Interviewer: An exposed strand edge offers backbone hydrogen bonds, but here it is lined with charged side chains and lies beside a greasy patch, so a binder has to suit both polar and oily surfaces. The site belongs to ketohydroxyglutarate aldolase from Actinomycetes.

The target sequence is: MTSPGERPVGWIVTVDEERTARLDEVVAELQAAGLRVNRVLTSLGMVHGRATEEQLEALRSVDGVVSVDREQEHRISPPDAEVQ

The starting minibinder, of 94 residues, is: MKKLWERTVTIPITVKDKGKTIKLKAEVIIERYDDGSVTAYASVKDENDKKHYIKMMFDINDNGVSVEFGFEDKDLAIKIIEKLLEKILKIINQ

Predicted structure:
Amino acid sequence: MTSPGERPVGWIVTVDEERTARLDEVVAELQAAGLRVNRVLTSLGMVHGRATEEQLEALRSVDGVVSVDREQEHRISPPDAEVQ
Amino acid sequence: MKKLWERTVTIPITVKDKGKTIKLKAEVIIERYDDGSVTAYASVKDENDKKHYIKMMFDINDNGVSVEFGFEDKDLAIKIIEKLLEKILKIINQ
Repeated sequence: MTSPGERPVGWIVTVDEERTARLDEVVAELQAAGLRVNRVLTSLGMVHGRATEEQLEALRSVDGVVSVDREQEHRISPPDAEVQ
Repeated sequence: MKKLWERTVTIPITVKDKGKTIKLKAEVIIERYDDGSVTAYASVKDENDKKHYIKMMFDINDNGVSVEFGFEDKDLAIKIIEKLLEKILKIINQ
């Protein structure tokens, strides 16, 4: 039996760009729903953070949220060493 | 670590997926830091701004490129990532 513990994972939250005047309210509601916010990009309507899978539905229910997508990572080999 | 500059650009992207040509637009914020690293944030929509496709976060440094994204079709996402990265690299190397 796995210990009872939530495993936080990364989420990318899309906020309605037409509602960006309320973004600080949306972020506060996301935080109250359990999202540990890493970054907020207001002009892009993007909030990046961590939360457990059990918190997903609460995050999706926040007014102004268009979508909540599970973060995935893609790693690319080092670019040309002369990138400067 | 200090941000040296920030630039917002709109980048048209064309990808082929399953034999179809998909035209997209990315609104991208590019941040250059004094340690030589670059962070880029992108919101990708179809060419008419009607359908959200993907949000992406690029971390570009001496160790490589890491991209965080949320999208159900990983193969399509990687095509978009590769096309967009090519354009971002041209911008930061000018």

How do they fit together?

Designer: Every structure and outcome here is a computed prediction, with no measurement behind it. The binder's fifth strand pairs through Val65, Val67 and Phe69 with the backbone of target Ile76, His74 and Gln72. The rest of its sheet covers target Ile12, Leu41, Leu44 and Met46, with polar contacts to Glu17 and Arg39.

Interviewer: Each step changes one binder residue in the working design, the best so far. Does G64A strengthen or weaken the complex?

Designer: It greatly weakens the predicted complex. Binder Gly64, in the loop before the pairing strand, only grazes target Arg75 and Ile76, as does alanine. Yet the binder shifts: its Lys55 leaves target Ile12 and Thr14, and its Glu27 leaves Leu44, despite new contacts with Glu17 and Met46. The loop may need a backbone shape that glycine adopts more easily.

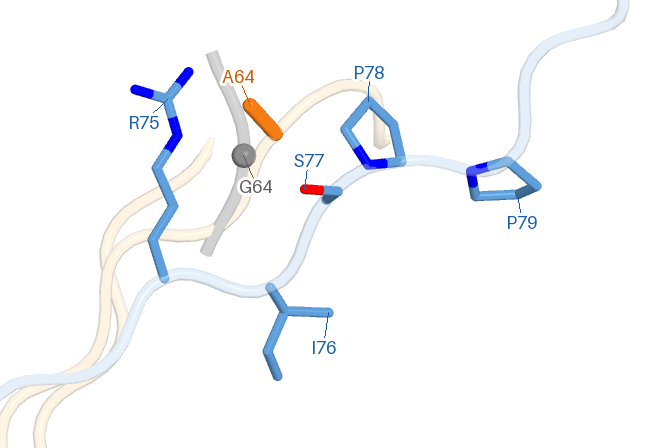
G64A near target Arg75, Ile76, Ser77 and Pro78, with the old side chain gray, the new one orange and target residues blue. Dashes in these pictures mark polar contacts in a single prediction; the text counts only contacts that most of the models share.

Interviewer: Does F69Y undermine what the working design does well?

Designer: Yes, predicted binding falls. Tyrosine keeps binder Phe69's backbone pairing and side-chain contact with target Gln72, but the binder moves, and again its Lys55 and Glu27 lose contacts. The added hydroxyl may be hard to accommodate here.

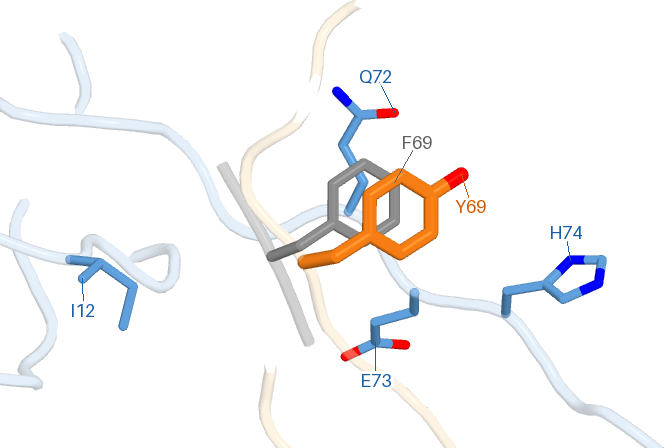
F69Y with target Ile12, Gln72, Glu73 and His74.

Interviewer: Is I78V likely to hurt the interaction?

Designer: No, it probably stays the same. Binder Ile78, on the helix, rests against target His74, and the shorter valine still reaches it. The working design keeps isoleucine.

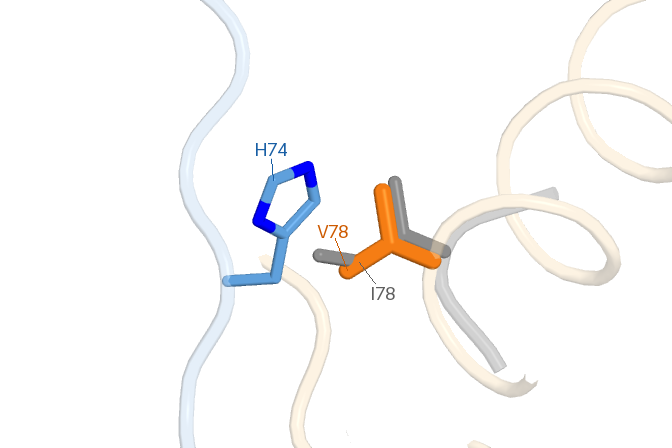
I78V beside target His74.

Interviewer: True or false: with Y53I, the binder no longer binds as well.

Designer: False; it is predicted to bind better, and this becomes the working design. Neither tyrosine nor isoleucine at this position on the fourth strand holds a steady target contact, so contacts don't explain the gain. Perhaps isoleucine, which is well suited to strands, steadies the binder's sheet.

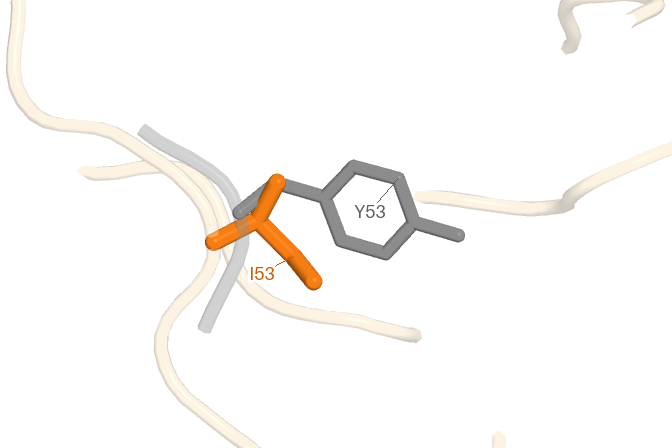
Y53I, with no target residue close enough to be drawn.

Interviewer: Summarise the binding consequence of S43N.

Designer: Greatly reduced binding, in the prediction. Binder Ser43, on the third strand, lies against target Leu44, and so does asparagine, leaving no lost contact to blame. A larger polar amide may fit poorly next to leucine's hydrocarbon.

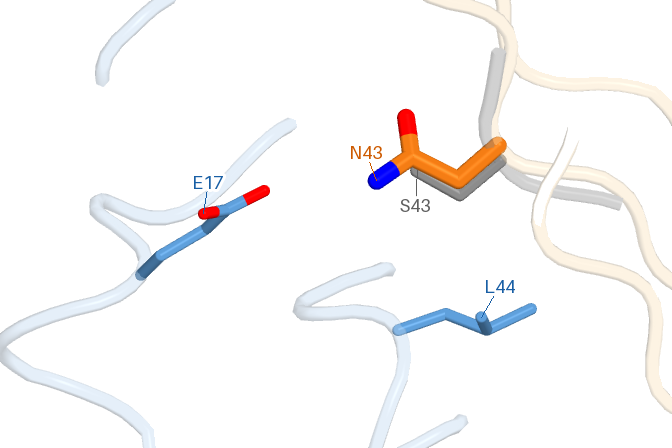
S43N with target Glu17 and Leu44.

Interviewer: Does K45L make the complex stronger or weaker?

Designer: Much weaker, as modelled. Binder Lys45, farther along that strand, forms a salt bridge with target Glu17. Leucine has no charge to offer and finds no steady partner, while binder Met57 also loses touch with target Met46. The charge pair probably helps hold this side of the sheet in place.

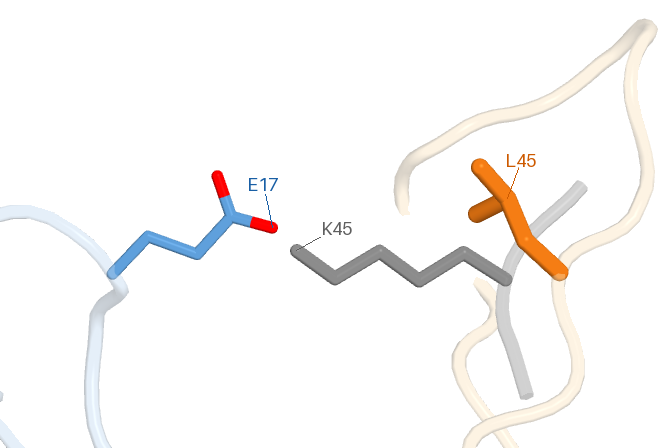
K45L near target Glu17.

Interviewer: Does E68R undercut the working design?

Designer: No, it builds on it, with better predicted binding, and is carried forward alongside Y53I. Binder Glu68, on the pairing strand, puts a negative charge close to target Glu71 and Glu73. Arginine lies against both. No salt bridge appears, so the likely benefit is relief of repulsion, with a long positive side chain now covering an acidic spot.

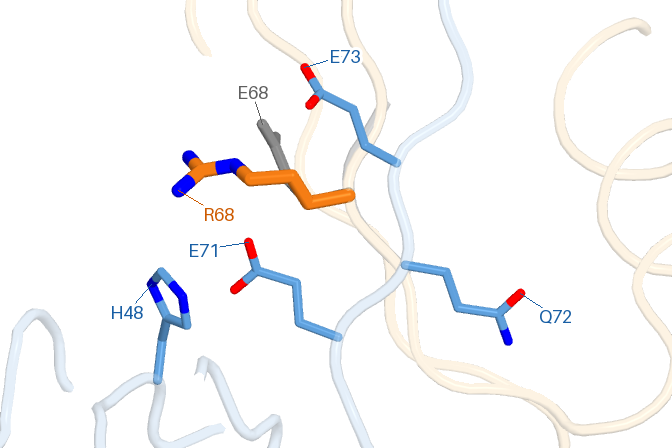
E68R with target His48, Glu71, Gln72 and Glu73.

Interviewer: Would you expect K45R to hurt the interaction?

Designer: No, predicted binding is about level, and lysine stays. Arginine preserves the salt bridge to target Glu17. Taken with the leucine result, this suggests that binder position 45 needs a positive charge, and either side chain can supply it.

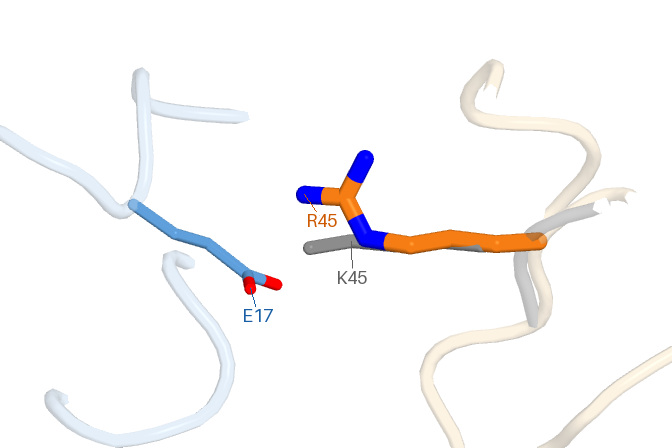
K45R beside target Glu17.

Interviewer: True or false: E82H leaves the binder binding less well.

Designer: False; it is expected to bind about as well. Binder Glu82, on the helix, has no steady target contact. Histidine hydrogen-bonds to target His74 and touches Ile76, and binder Phe69 picks up target Glu73. These additions bring no clear gain, perhaps because an exposed hydrogen bond merely replaces one to water. The substitution is not kept.

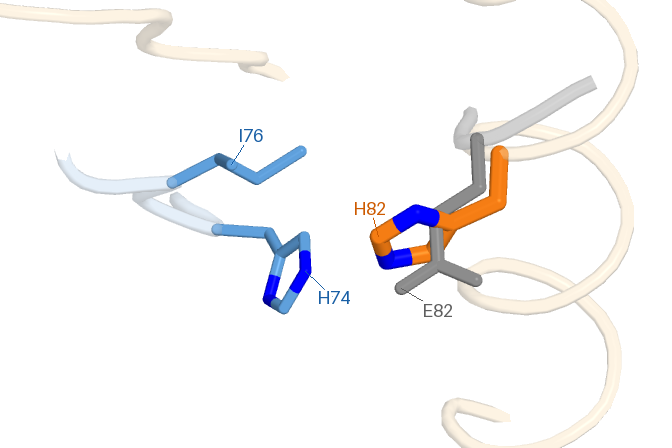
E82H with target His74 and Ile76.

Interviewer: Sum up what F71A does to binding.

Designer: Predicted binding is essentially unaltered. Binder Phe71, in the loop after the pairing strand, hydrogen-bonds to target Gln72 through its backbone, which alanine can do too. Contact with target Glu73 passes from binder Arg68 to Phe69. The ring at 71 seems dispensable, though the working design retains it.

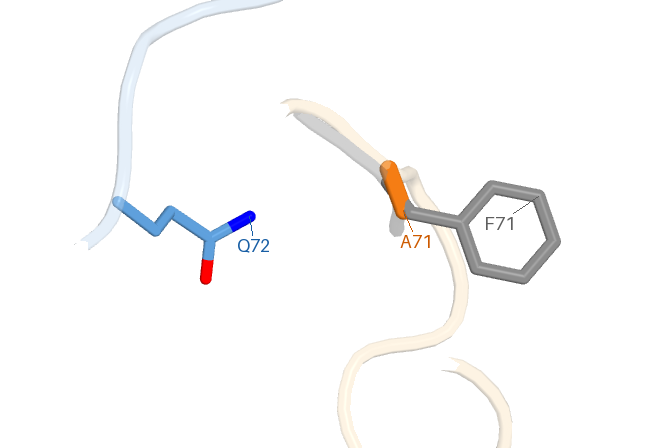
F71A beside target Gln72.

Interviewer: Does Y41F strengthen the complex or weaken it?

Designer: Neither, by the prediction. Binder Tyr41, on the third strand, lies against target Arg39 and Leu41 and hydrogen-bonds to the arginine. Phenylalanine loses that bond but keeps both surface contacts, suggesting that the hydroxyl adds little. Tyrosine stays.

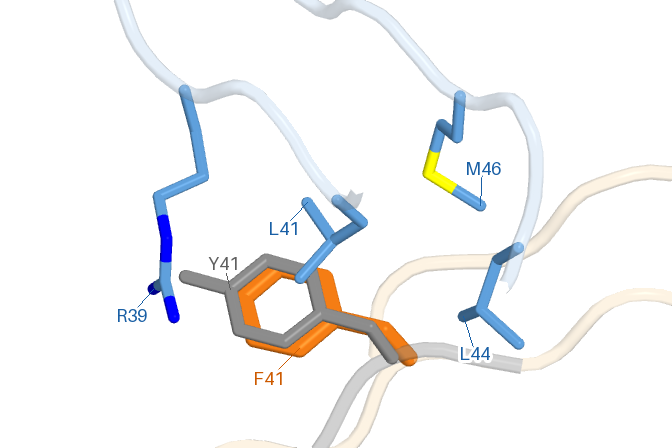
Y41F with target Arg39, Leu41, Leu44 and Met46.

Interviewer: Does E72K undermine the working design?

Designer: No, it keeps pace in predicted binding and is not adopted. Neither glutamate nor lysine at this binder loop position has a steady target contact. Unlike at position 68, the reversed charge apparently has nothing nearby to act on.

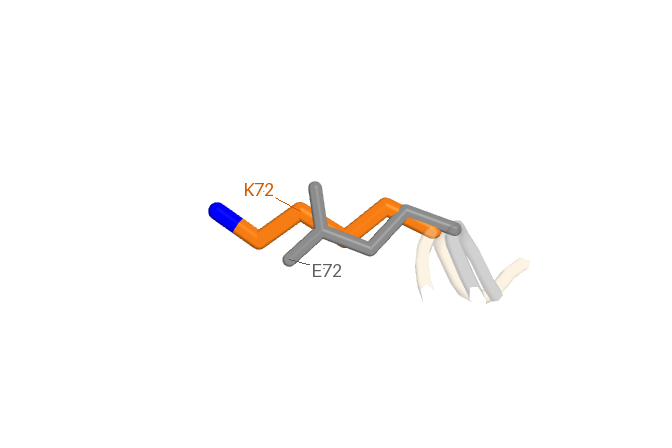
E72K, with no target residue near enough to be drawn.

Interviewer: Is E31R likely to harm the interaction?

Designer: No, the modelled interaction stays about the same. Binder Glu31, on the second strand, has a salt bridge to target Arg39 in the working design. Arginine gives that up and only brushes target Leu41. This bridge therefore looks less important than the one to Glu17, but with no gain, glutamate remains.

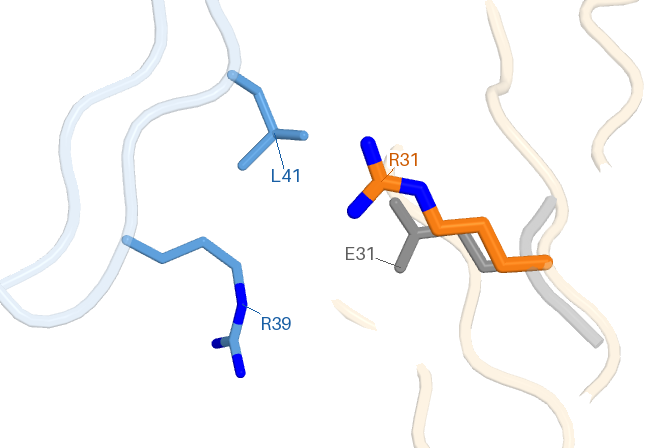
E31R with target Arg39 and Leu41.

Interviewer: True or false: L89I costs the binder some of its grip.

Designer: False; the predicted grip is much the same. Binder Leu89 lies late in the helix without a steady target contact, and isoleucine makes none either. The working design is unchanged.

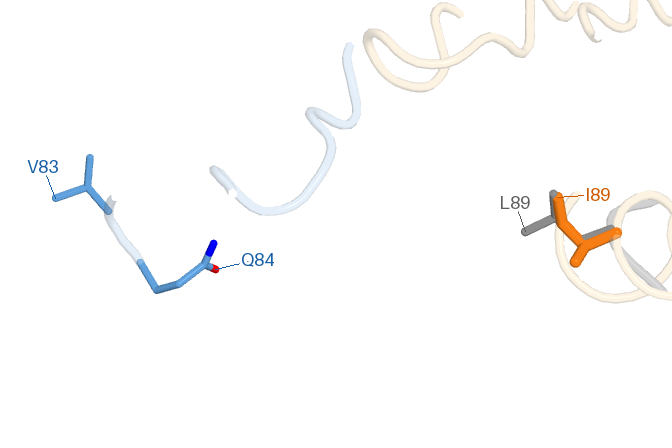
L89I with target Val83 and Gln84.

Interviewer: And the binding consequence of L89R, in brief?

Designer: About unaltered, as computed, so leucine stays. Arginine also finds no lasting partner on the target. Since both oily and charged side chains are tolerated, this position probably contributes little to recognition.

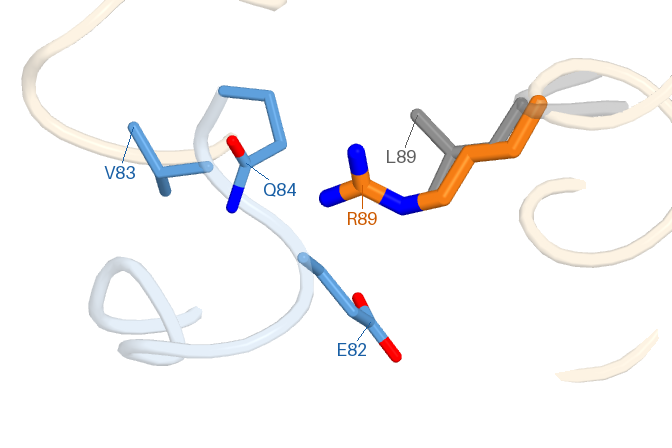
L89R with target Glu82, Val83 and Gln84.

Interviewer: Does F69L strengthen or weaken the complex?

Designer: It weakens the predicted complex. Leucine keeps the backbone pairing with target Gln72, but its side chain lies against His74 instead. Binder Ile78 and Ile81 lose that histidine, and binder Phe71 loses its hydrogen bond to Gln72. New contacts, including a salt bridge from binder Arg68 to target Glu71, don't compensate. With tyrosine also worse, the spot seems to suit phenylalanine's flat, nonpolar ring.

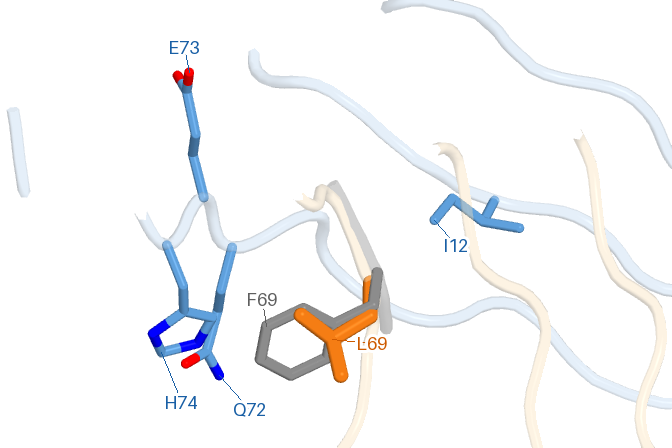
F69L with target Ile12, Gln72, Glu73 and His74.

Interviewer: Does A42K undermine what the working design has going for it?

Designer: Yes, severely, in the prediction. Binder Ala42, on the third strand, only skims target Leu44 and Met46, as does lysine. But its neighbours rearrange: binder Tyr41 leaves target Arg39 for Leu44, and binder Ser43 loses Leu44. Side chains alternate sides along a strand, so position 42 probably points into the binder's core, where a long, charged residue could distort the sheet.

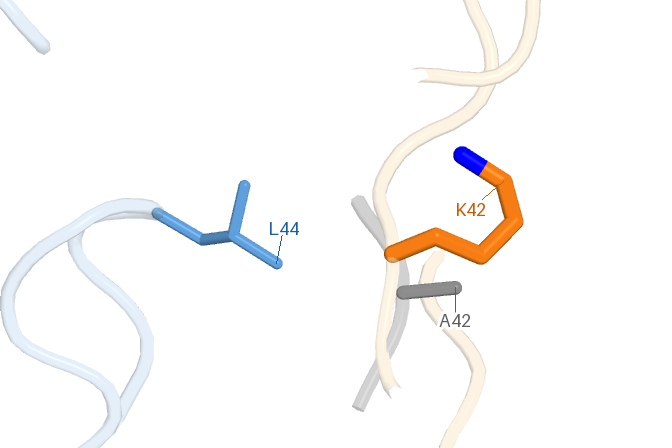
A42K near target Leu44.

Interviewer: Is I29T likely to hurt?

Designer: Yes, predicted binding drops sharply. Binder Ile29, on the second strand, presses against target Leu44, whereas the smaller, more polar threonine hardly reaches it or target Ser43. Binder Arg68 gains a salt bridge to target Glu71, which again brings no rescue. Nonpolar cover for Leu44 appears to matter far more.

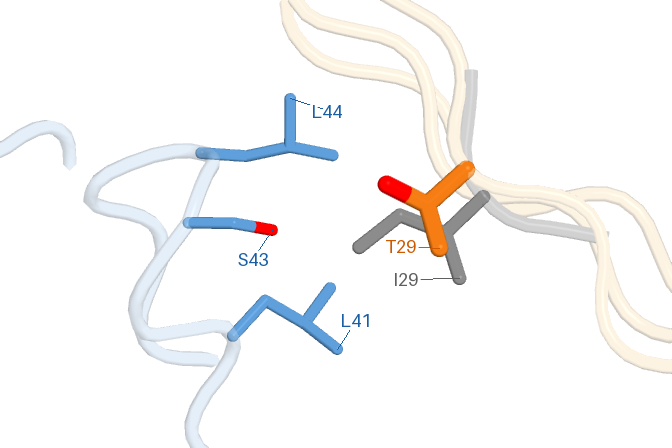
I29T with target Leu41, Ser43 and Leu44.

Interviewer: True or false: with G70F, the binder no longer binds as well.

Designer: True, it is predicted to bind less well. Binder Gly70, at the end of the pairing strand, lightly touches target Ile12, Asp69 and Arg70. Phenylalanine settles against Asp69. A bulky, oily ring is a poor partner for a carboxylate and may crowd the paired strands. Glycine stays.

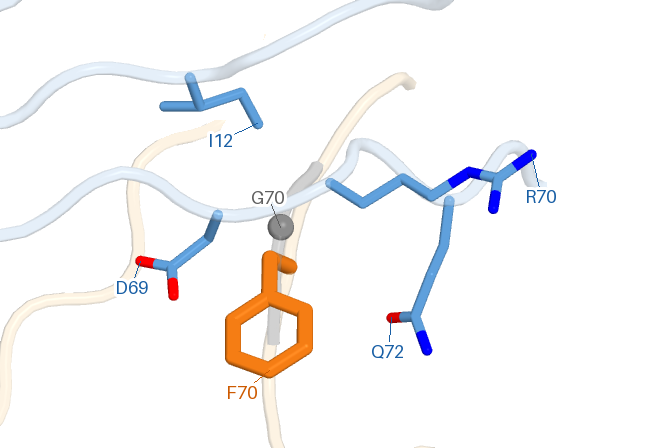
G70F with target Ile12, Asp69, Arg70 and Gln72.

Interviewer: Which design comes out best overall?

Designer: The one carrying Y53I+E68R, which is predicted to bind far better than the start, with a confidently modelled interface.

Its sequence is: MKKLWERTVTIPITVKDKGKTIKLKAEVIIERYDDGSVTAYASVKDENDKKHIIKMMFDINDNGVSVRFGFEDKDLAIKIIEKLLEKILKIINQ

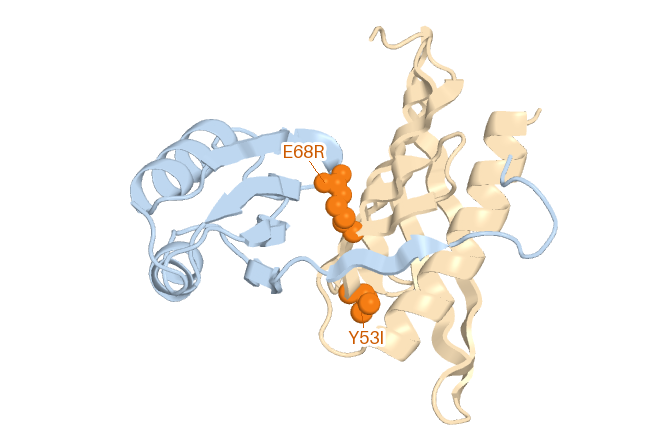
The whole final complex, with the target pale blue, the binder pale orange and the side chains changed by Y53I+E68R as orange spheres.

Interviewer: What does this target want from a binder?

Designer: The predictions favor a strand that pairs with target Gln72, His74 and Ile76, through binder Phe69, Val67 and Val65. Along it they prefer phenylalanine at 69, arginine over glutamate at 68 facing the target's glutamates, and glycine at 64 and 70. On the neighbouring strands, they favor nonpolar Ile29 and small Ser43 against target Leu44, lysine or arginine at 45 for target Glu17, and isoleucine over tyrosine at 53, for reasons the contacts don't reveal. Binder Lys55 and Met57 cover target Ile12 and Met46, though no substitution tests them.

The predictions argue against adding bulk at binder positions 42, 43, 64 and 70, making 29 polar, or removing the charge at 45. They tolerate the substitutions at 31, 41, 71, 72, 78, 82 and 89, where gaining or losing a polar contact makes little difference to expected binding.